# Side-chain swaps in a nanobody against Shewanella FliT

The target is FliT, the flagellar biosynthesis chaperone for FliD, from an unclassified Shewanella.

Target sequence: MLSELEQLNSAAFSAITQIEQAKPEDEQVDELVSQLQVLIQRRQIVIQALVNDDSVTDRAVLESQFDYTQSLFIKATRVLEHRKLLLQAGNAAKRQINVYKSIDANR

Starting nanobody, numbered sequentially along the chain: QLQLVESGGGLVQPGGSLRLSCEASGFTFSRSAMGWYRQAPGKQRELVAYIVSSADTDDADSVKGRFTISRDNAKNTVYLQMNSLRPEDTAIYYCAKIEAYTVGDLKVYWGKGTPVTVSS

Computed backbone of the complex, before any changes:
């Protein structure tokens, strides 16, 4: 259980770092965003099971996972908002060019 | 109940330094994410830096390398060390408690703010 949490934490923060370092047009960033969302969902399921397990008596473990949750949500919120803004700016420029090319696939 | 009291603001020359402090009460400080926001006249309030633990901090690109956030859990106090200050750092600085219940939804509790003016 703790080993699984450690792996999920490492993978989620690594995905955040890769999204932060990626160029806005990098096609693999959409996959990284999807991976991050799945990792967070899986992690929260494991944490809920840990919280509900009455045999878990080490409060320091629960407190450290709460701190990691706060860090993860804050960092994920910031990186996803920043990428959304970058994509909106790029999509606006690309959409103007595509209108001249008569791409009838409106959104 | 929840109180955040900022201090340490003032007038300073470009290139100078200030250290902001925020004394917190009414919640479990040691397990709370804390941050500093700022609002320049006519601008939106922006996150400057946040801290979850002494090893888990981050800051805005505009202040990277110049500002350092830290905390002293024994004193229920969060600090912002501001070095190499520039006129564009002029703003009201707000201490904040940050609660992140989900990705994309941060609940922020504000202090009253402490003004910082960087000018000749």

All structures and binding effects here are computed predictions, not laboratory measurements.

## 1. Gly104→Pro

Q: Would Gly104→Pro, in the binder's CDR3 loop, tighten or loosen the grip on FliT?

A: Loosen it, the prediction says. Glycine's backbone hydrogen-bonds to target Thr77. Proline touches target Leu80 but loses that bond, probably a poor trade. The starting design remains the template, the best design so far, on which each mutant is built.

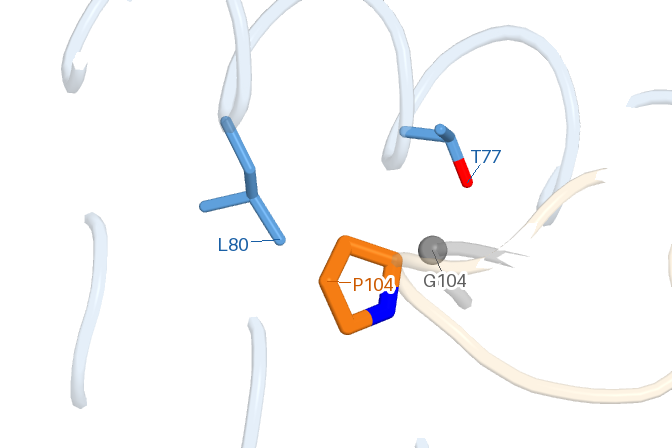
Gly104→Pro, with the old residue in gray, the new one in orange, and target Thr77 and Leu80 in blue. Throughout, dashed lines are the polar contacts of just the one model drawn; the description keeps to bonds found in a majority of the models.

## 2. Thr102→Pro

Q: Is the CDR3 mutant Thr102→Pro a weaker or stronger partner?

A: Far weaker, as modelled. Threonine only grazes target Phe73 and Thr77, yet the mutant cannot be placed reliably on FliT. Proline's rigid ring may distort the loop.

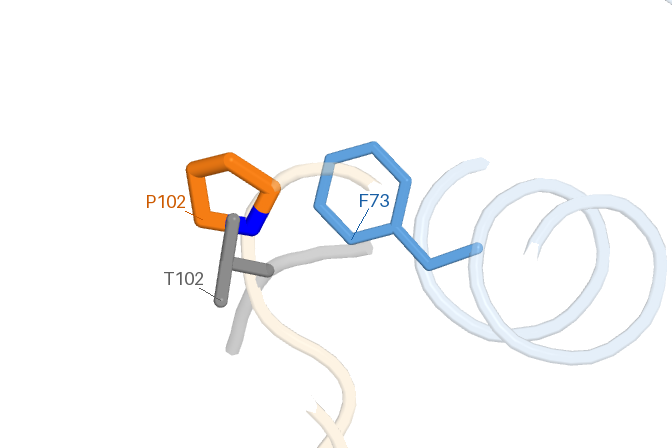
Thr102→Pro beside target Phe73.

## 3. Thr102→Gly

Q: What is the verdict on Thr102→Gly: tighter, looser or the same?

A: Tighter, by prediction, and this mutant becomes the template. Glycine skims the same target residues as threonine, so shedding bulk may help the binder settle. In CDR2, binder Tyr50 gains a hydrogen bond to target Ser71 and rests against Ser71 and Lys75, although binder Asp56 loses its salt bridge to that lysine.

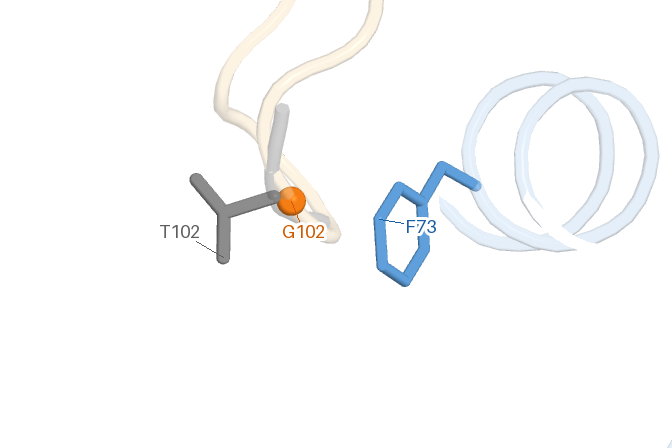
Thr102→Gly beside target Phe73.

## 4. Ala100→Ser

Q: Would Ala100→Ser in CDR3 tighten or loosen the hold?

A: Loosen it greatly, according to the calculation. Both residues touch target Phe73 and make a backbone hydrogen bond to Gln70, but serine loses alanine's packing against Gln70. Its polar hydroxyl may be unwelcome beside the hydrophobic ring.

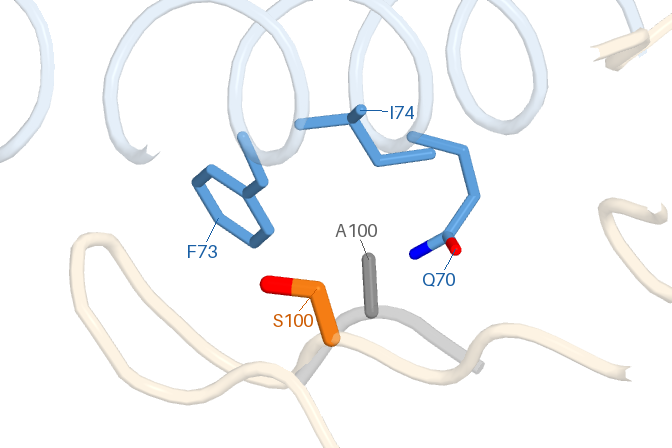
Ala100→Ser with target Gln70, Phe73 and Ile74.

## 5. Leu106→Trp

Q: Does Leu106→Trp in CDR3 make a weaker or stronger partner?

A: A much weaker one is predicted. Tryptophan meets target Ile74 and Thr77 just as leucine does, but the binder shifts, and its Tyr50 loses the hydrogen bond to target Ser71. The large ring probably fits only by displacing the rest of the interface.

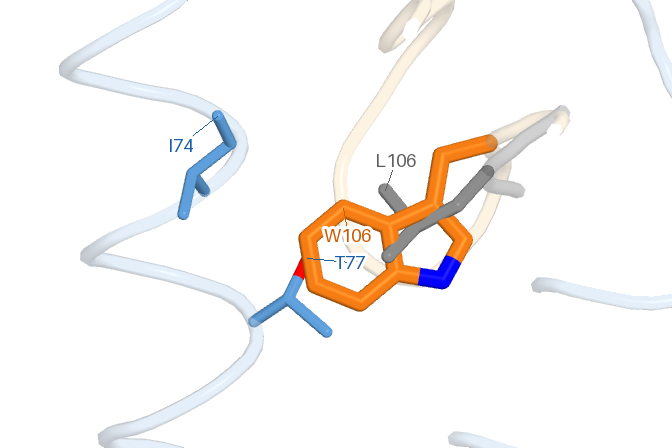
Leu106→Trp near target Ile74 and Thr77, with the old binder laid onto the new pose.

## 6. Asp56→Ile

Q: Is binding tighter, looser or the same with Asp56→Ile in CDR2?

A: Tighter, as computed. In the template, aspartate hardly reaches target Asp67, Tyr68 and Ser71, whereas isoleucine nestles against Asp67 and Tyr68. The swap plausibly helps by offering the tyrosine a hydrophobic surface and removing a negative charge near another. Framework residues Ala60 and Asp61 also gain contact with target Arg78 and Glu20, respectively. The template now carries Thr102→Gly/Asp56→Ile.

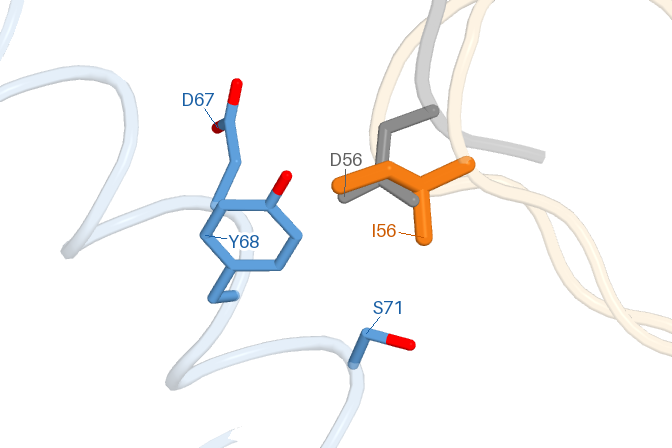
Asp56→Ile with target Asp67, Tyr68 and Ser71.

## 7. Gly102→Val

Q: Would Gly102→Val tighten or loosen the grip?

A: Loosen it, in the model. Valine brushes target Phe73 and Thr77 as lightly as glycine does, while the framework's contacts with target Arg78 and Glu20 disappear. A branched side chain here may alter how the binder sits.

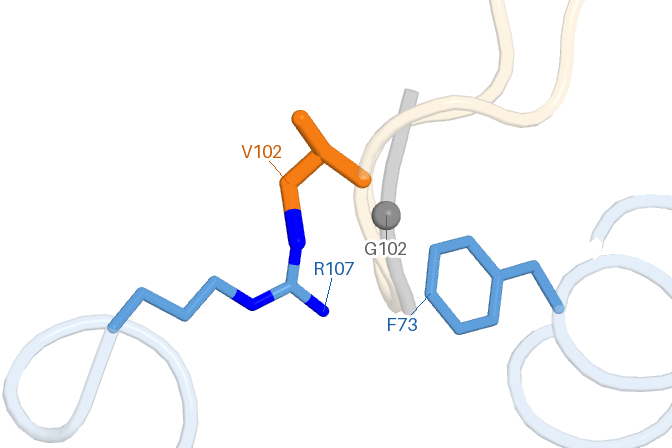
Gly102→Val with target Phe73 and Arg107.

## 8. Val52→Lys

Q: Is the CDR2 mutant Val52→Lys a weaker or stronger partner?

A: Far weaker, by prediction. Valine lies against target Asp67, Gln70 and Ser71, and with lysine no dependable arrangement emerges. A positive charge could pair with Asp67, but the long side chain probably lacks room.

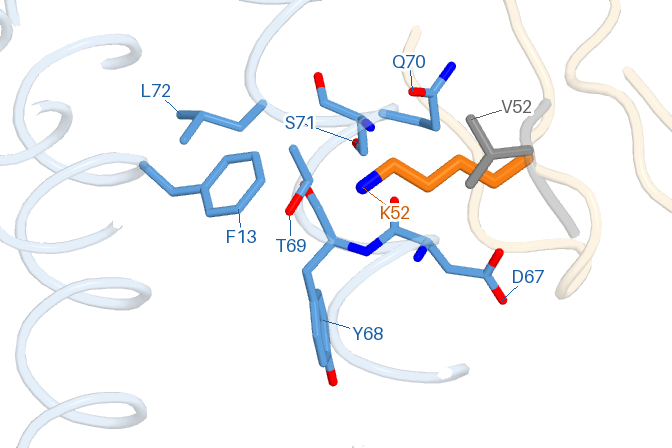
Val52→Lys laid onto the earlier design's pose, with target residues including Asp67, Gln70 and Ser71.

## 9. Gly102→Ala

Q: What is the call on Gly102→Ala: tighter, looser or the same?

A: About the same, as modelled. Contact with target Phe73 and Thr77 stays faint, and a methyl group seems small enough to tolerate. The template keeps glycine.

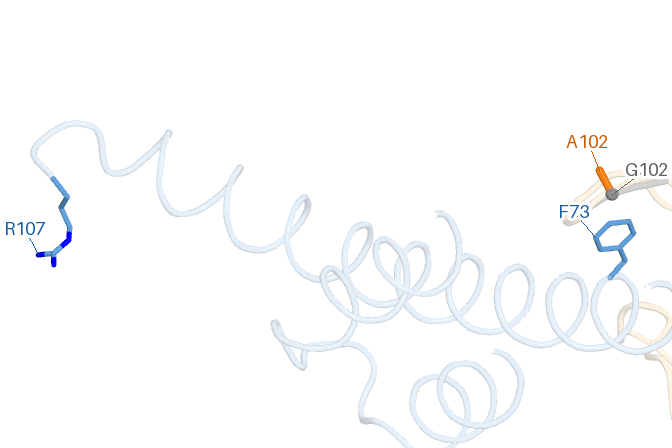
Gly102→Ala with target Phe73 and Arg107.

## 10. Tyr101→Leu

Q: Would Tyr101→Leu in CDR3 tighten or loosen the hold?

A: Neither, the prediction suggests. Both side chains only skim target Phe73, which may be why the ring is dispensable. Binder Arg31 gains a salt bridge to target Asp67 without evident benefit, and tyrosine stays.

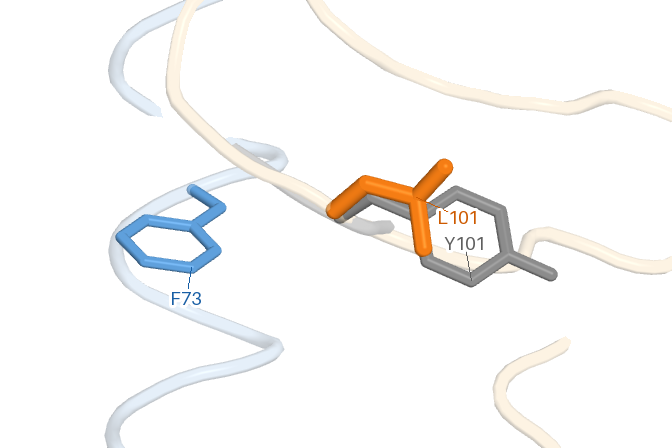
Tyr101→Leu beside target Phe73.

## 11. Ala100→Ile

Q: Does Ala100→Ile give a weaker or stronger partner?

A: Much weaker, as computed. In this template, alanine rests only on target Phe73. Isoleucine also reaches Gln70 and Ile74, but binder Leu47 and Ala60 lose contact with target Arg78. Together with the serine result, this suggests a spot that needs something both small and nonpolar.

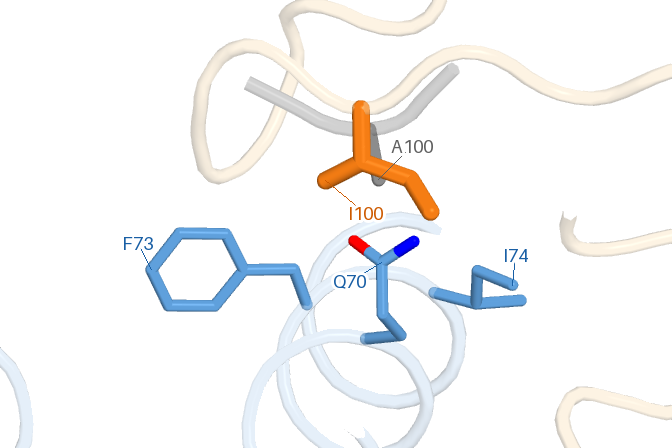
Ala100→Ile with target Gln70, Phe73 and Ile74, the old binder laid onto the new pose.

## 12. Asp105→Asn

Q: Is binding tighter, looser or the same after Asp105→Asn in CDR3?

A: Much the same, by prediction. Either residue makes only glancing contact with target Thr77, so the charge seems to matter little. The template is unchanged.

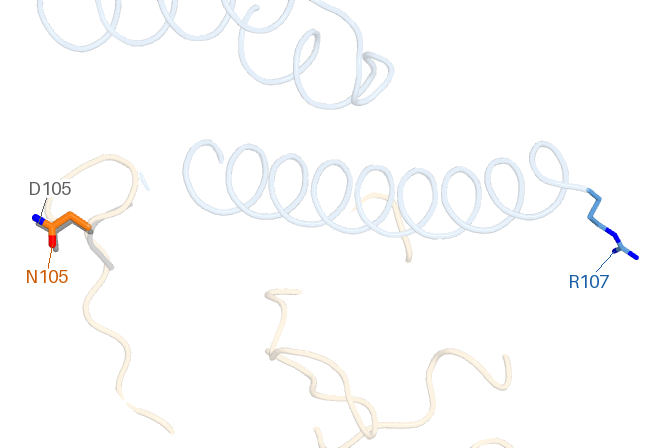
Asp105→Asn with target Arg107.

## 13. Val103→Met

Q: Would Val103→Met in CDR3 tighten or loosen the grip?

A: Loosen it, the model indicates. Valine sits against target Phe73 and Ala76. Methionine keeps Ala76 and extends to Leu36, Gln37, Ile40 and Leu80, but gives up Phe73. Wider reach apparently cannot replace a close fit against that ring.

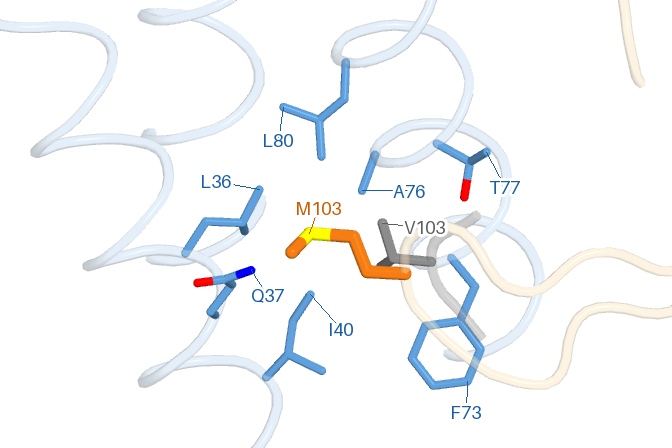
Val103→Met among target Leu36, Gln37, Ile40, Phe73, Ala76, Thr77 and Leu80.

## 14. Gly102→Tyr

Q: Is the Gly102→Tyr mutant a weaker or stronger partner?

A: It is predicted to be far weaker. Tyrosine still scarcely meets target Phe73 and Thr77, and the framework loses touch with target Arg78 and Glu20. Valine loses those contacts too, so they do not explain the steeper drop, though tyrosine's greater bulk might.

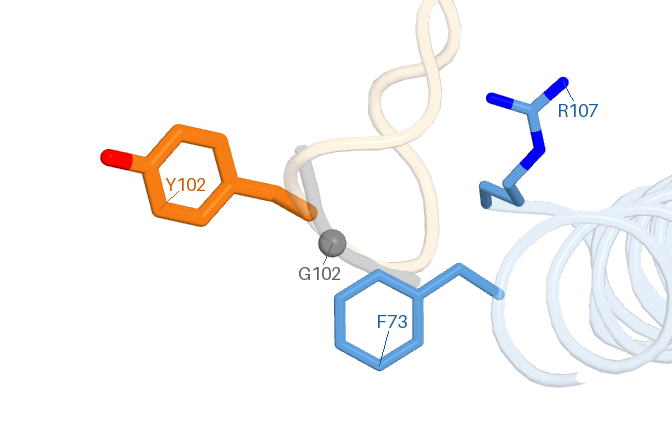
Gly102→Tyr with target Phe73 and Arg107.

## 15. Val52→His

Q: What is the verdict on Val52→His: tighter, looser or the same?

A: Far looser, as modelled. Histidine retains valine's contacts and adds a hydrogen bond to the backbone of target Asp67, but binder Ala60 and Asp61 no longer lean on target Arg78 and Glu20. As with lysine, size is the likely problem.

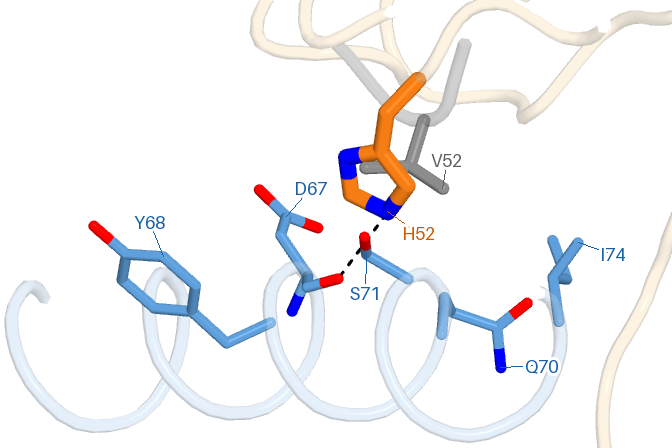
Val52→His with target Asp67, Tyr68, Gln70, Ser71 and Ile74.

## 16. Val103→Phe

Q: Would Val103→Phe tighten or loosen the hold?

A: Loosen it sharply, the prediction says. Like methionine, phenylalanine trades target Phe73 for Leu36, Gln37, Ile40 and Leu80. Binder Asp58, Ala60 and Asp61 also lose packing against the target. A rigid ring is probably harder to accommodate than methionine's flexible chain.

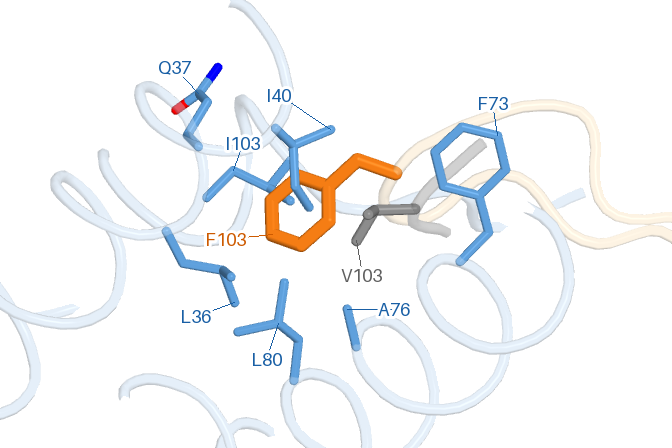
Val103→Phe among target residues including Leu36, Gln37, Ile40, Phe73, Ala76 and Leu80.

## The overall best design

The top-ranked mutant is Asp56→Ile/Thr102→Gly. It is predicted to bind far better than the starting nanobody, with moderate confidence in the modelled interface.

Its sequence: QLQLVESGGGLVQPGGSLRLSCEASGFTFSRSAMGWYRQAPGKQRELVAYIVSSAITDDADSVKGRFTISRDNAKNTVYLQMNSLRPEDTAIYYCAKIEAYGVGDLKVYWGKGTPVTVSS

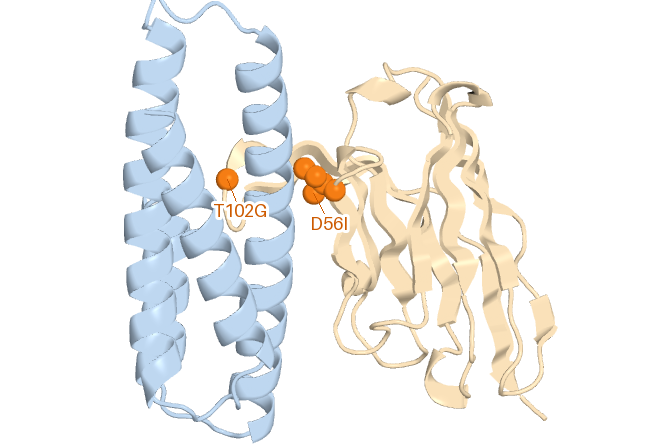
The whole complex, with FliT in pale blue, the nanobody in pale orange and the Asp56→Ile/Thr102→Gly swaps as orange spheres.

## What FliT wants from a binder

The predictions favor a close fit along the target's helical stretch from Asp67 to Arg78. In CDR3, binder Ala100 and Val103 meet target Phe73, while binder Ile98 and Leu106 cover target Ile74. Position 100 does best small and nonpolar, and 103 and 106 with moderately sized aliphatic side chains. Glycine at 104 supplies a backbone hydrogen bond to target Thr77. Position 102 hardly touches FliT, yet favors glycine or alanine. Positions 101 and 105 tolerate the swaps tried.

In CDR2, the models favor a compact Val52 and a hydrophobic Ile56 beside target Asp67. Binder Tyr50 hydrogen-bonds to target Ser71, and binder Asp58 forms salt bridges with target Lys75 and Arg78, though no swap tests either directly.

The predictions argue against proline at binder positions 102 or 104, a hydroxyl at 100, and bulkier side chains at 52, 100, 103 or 106. Larger residues there can add local contacts, but in these models they disrupt others across the interface.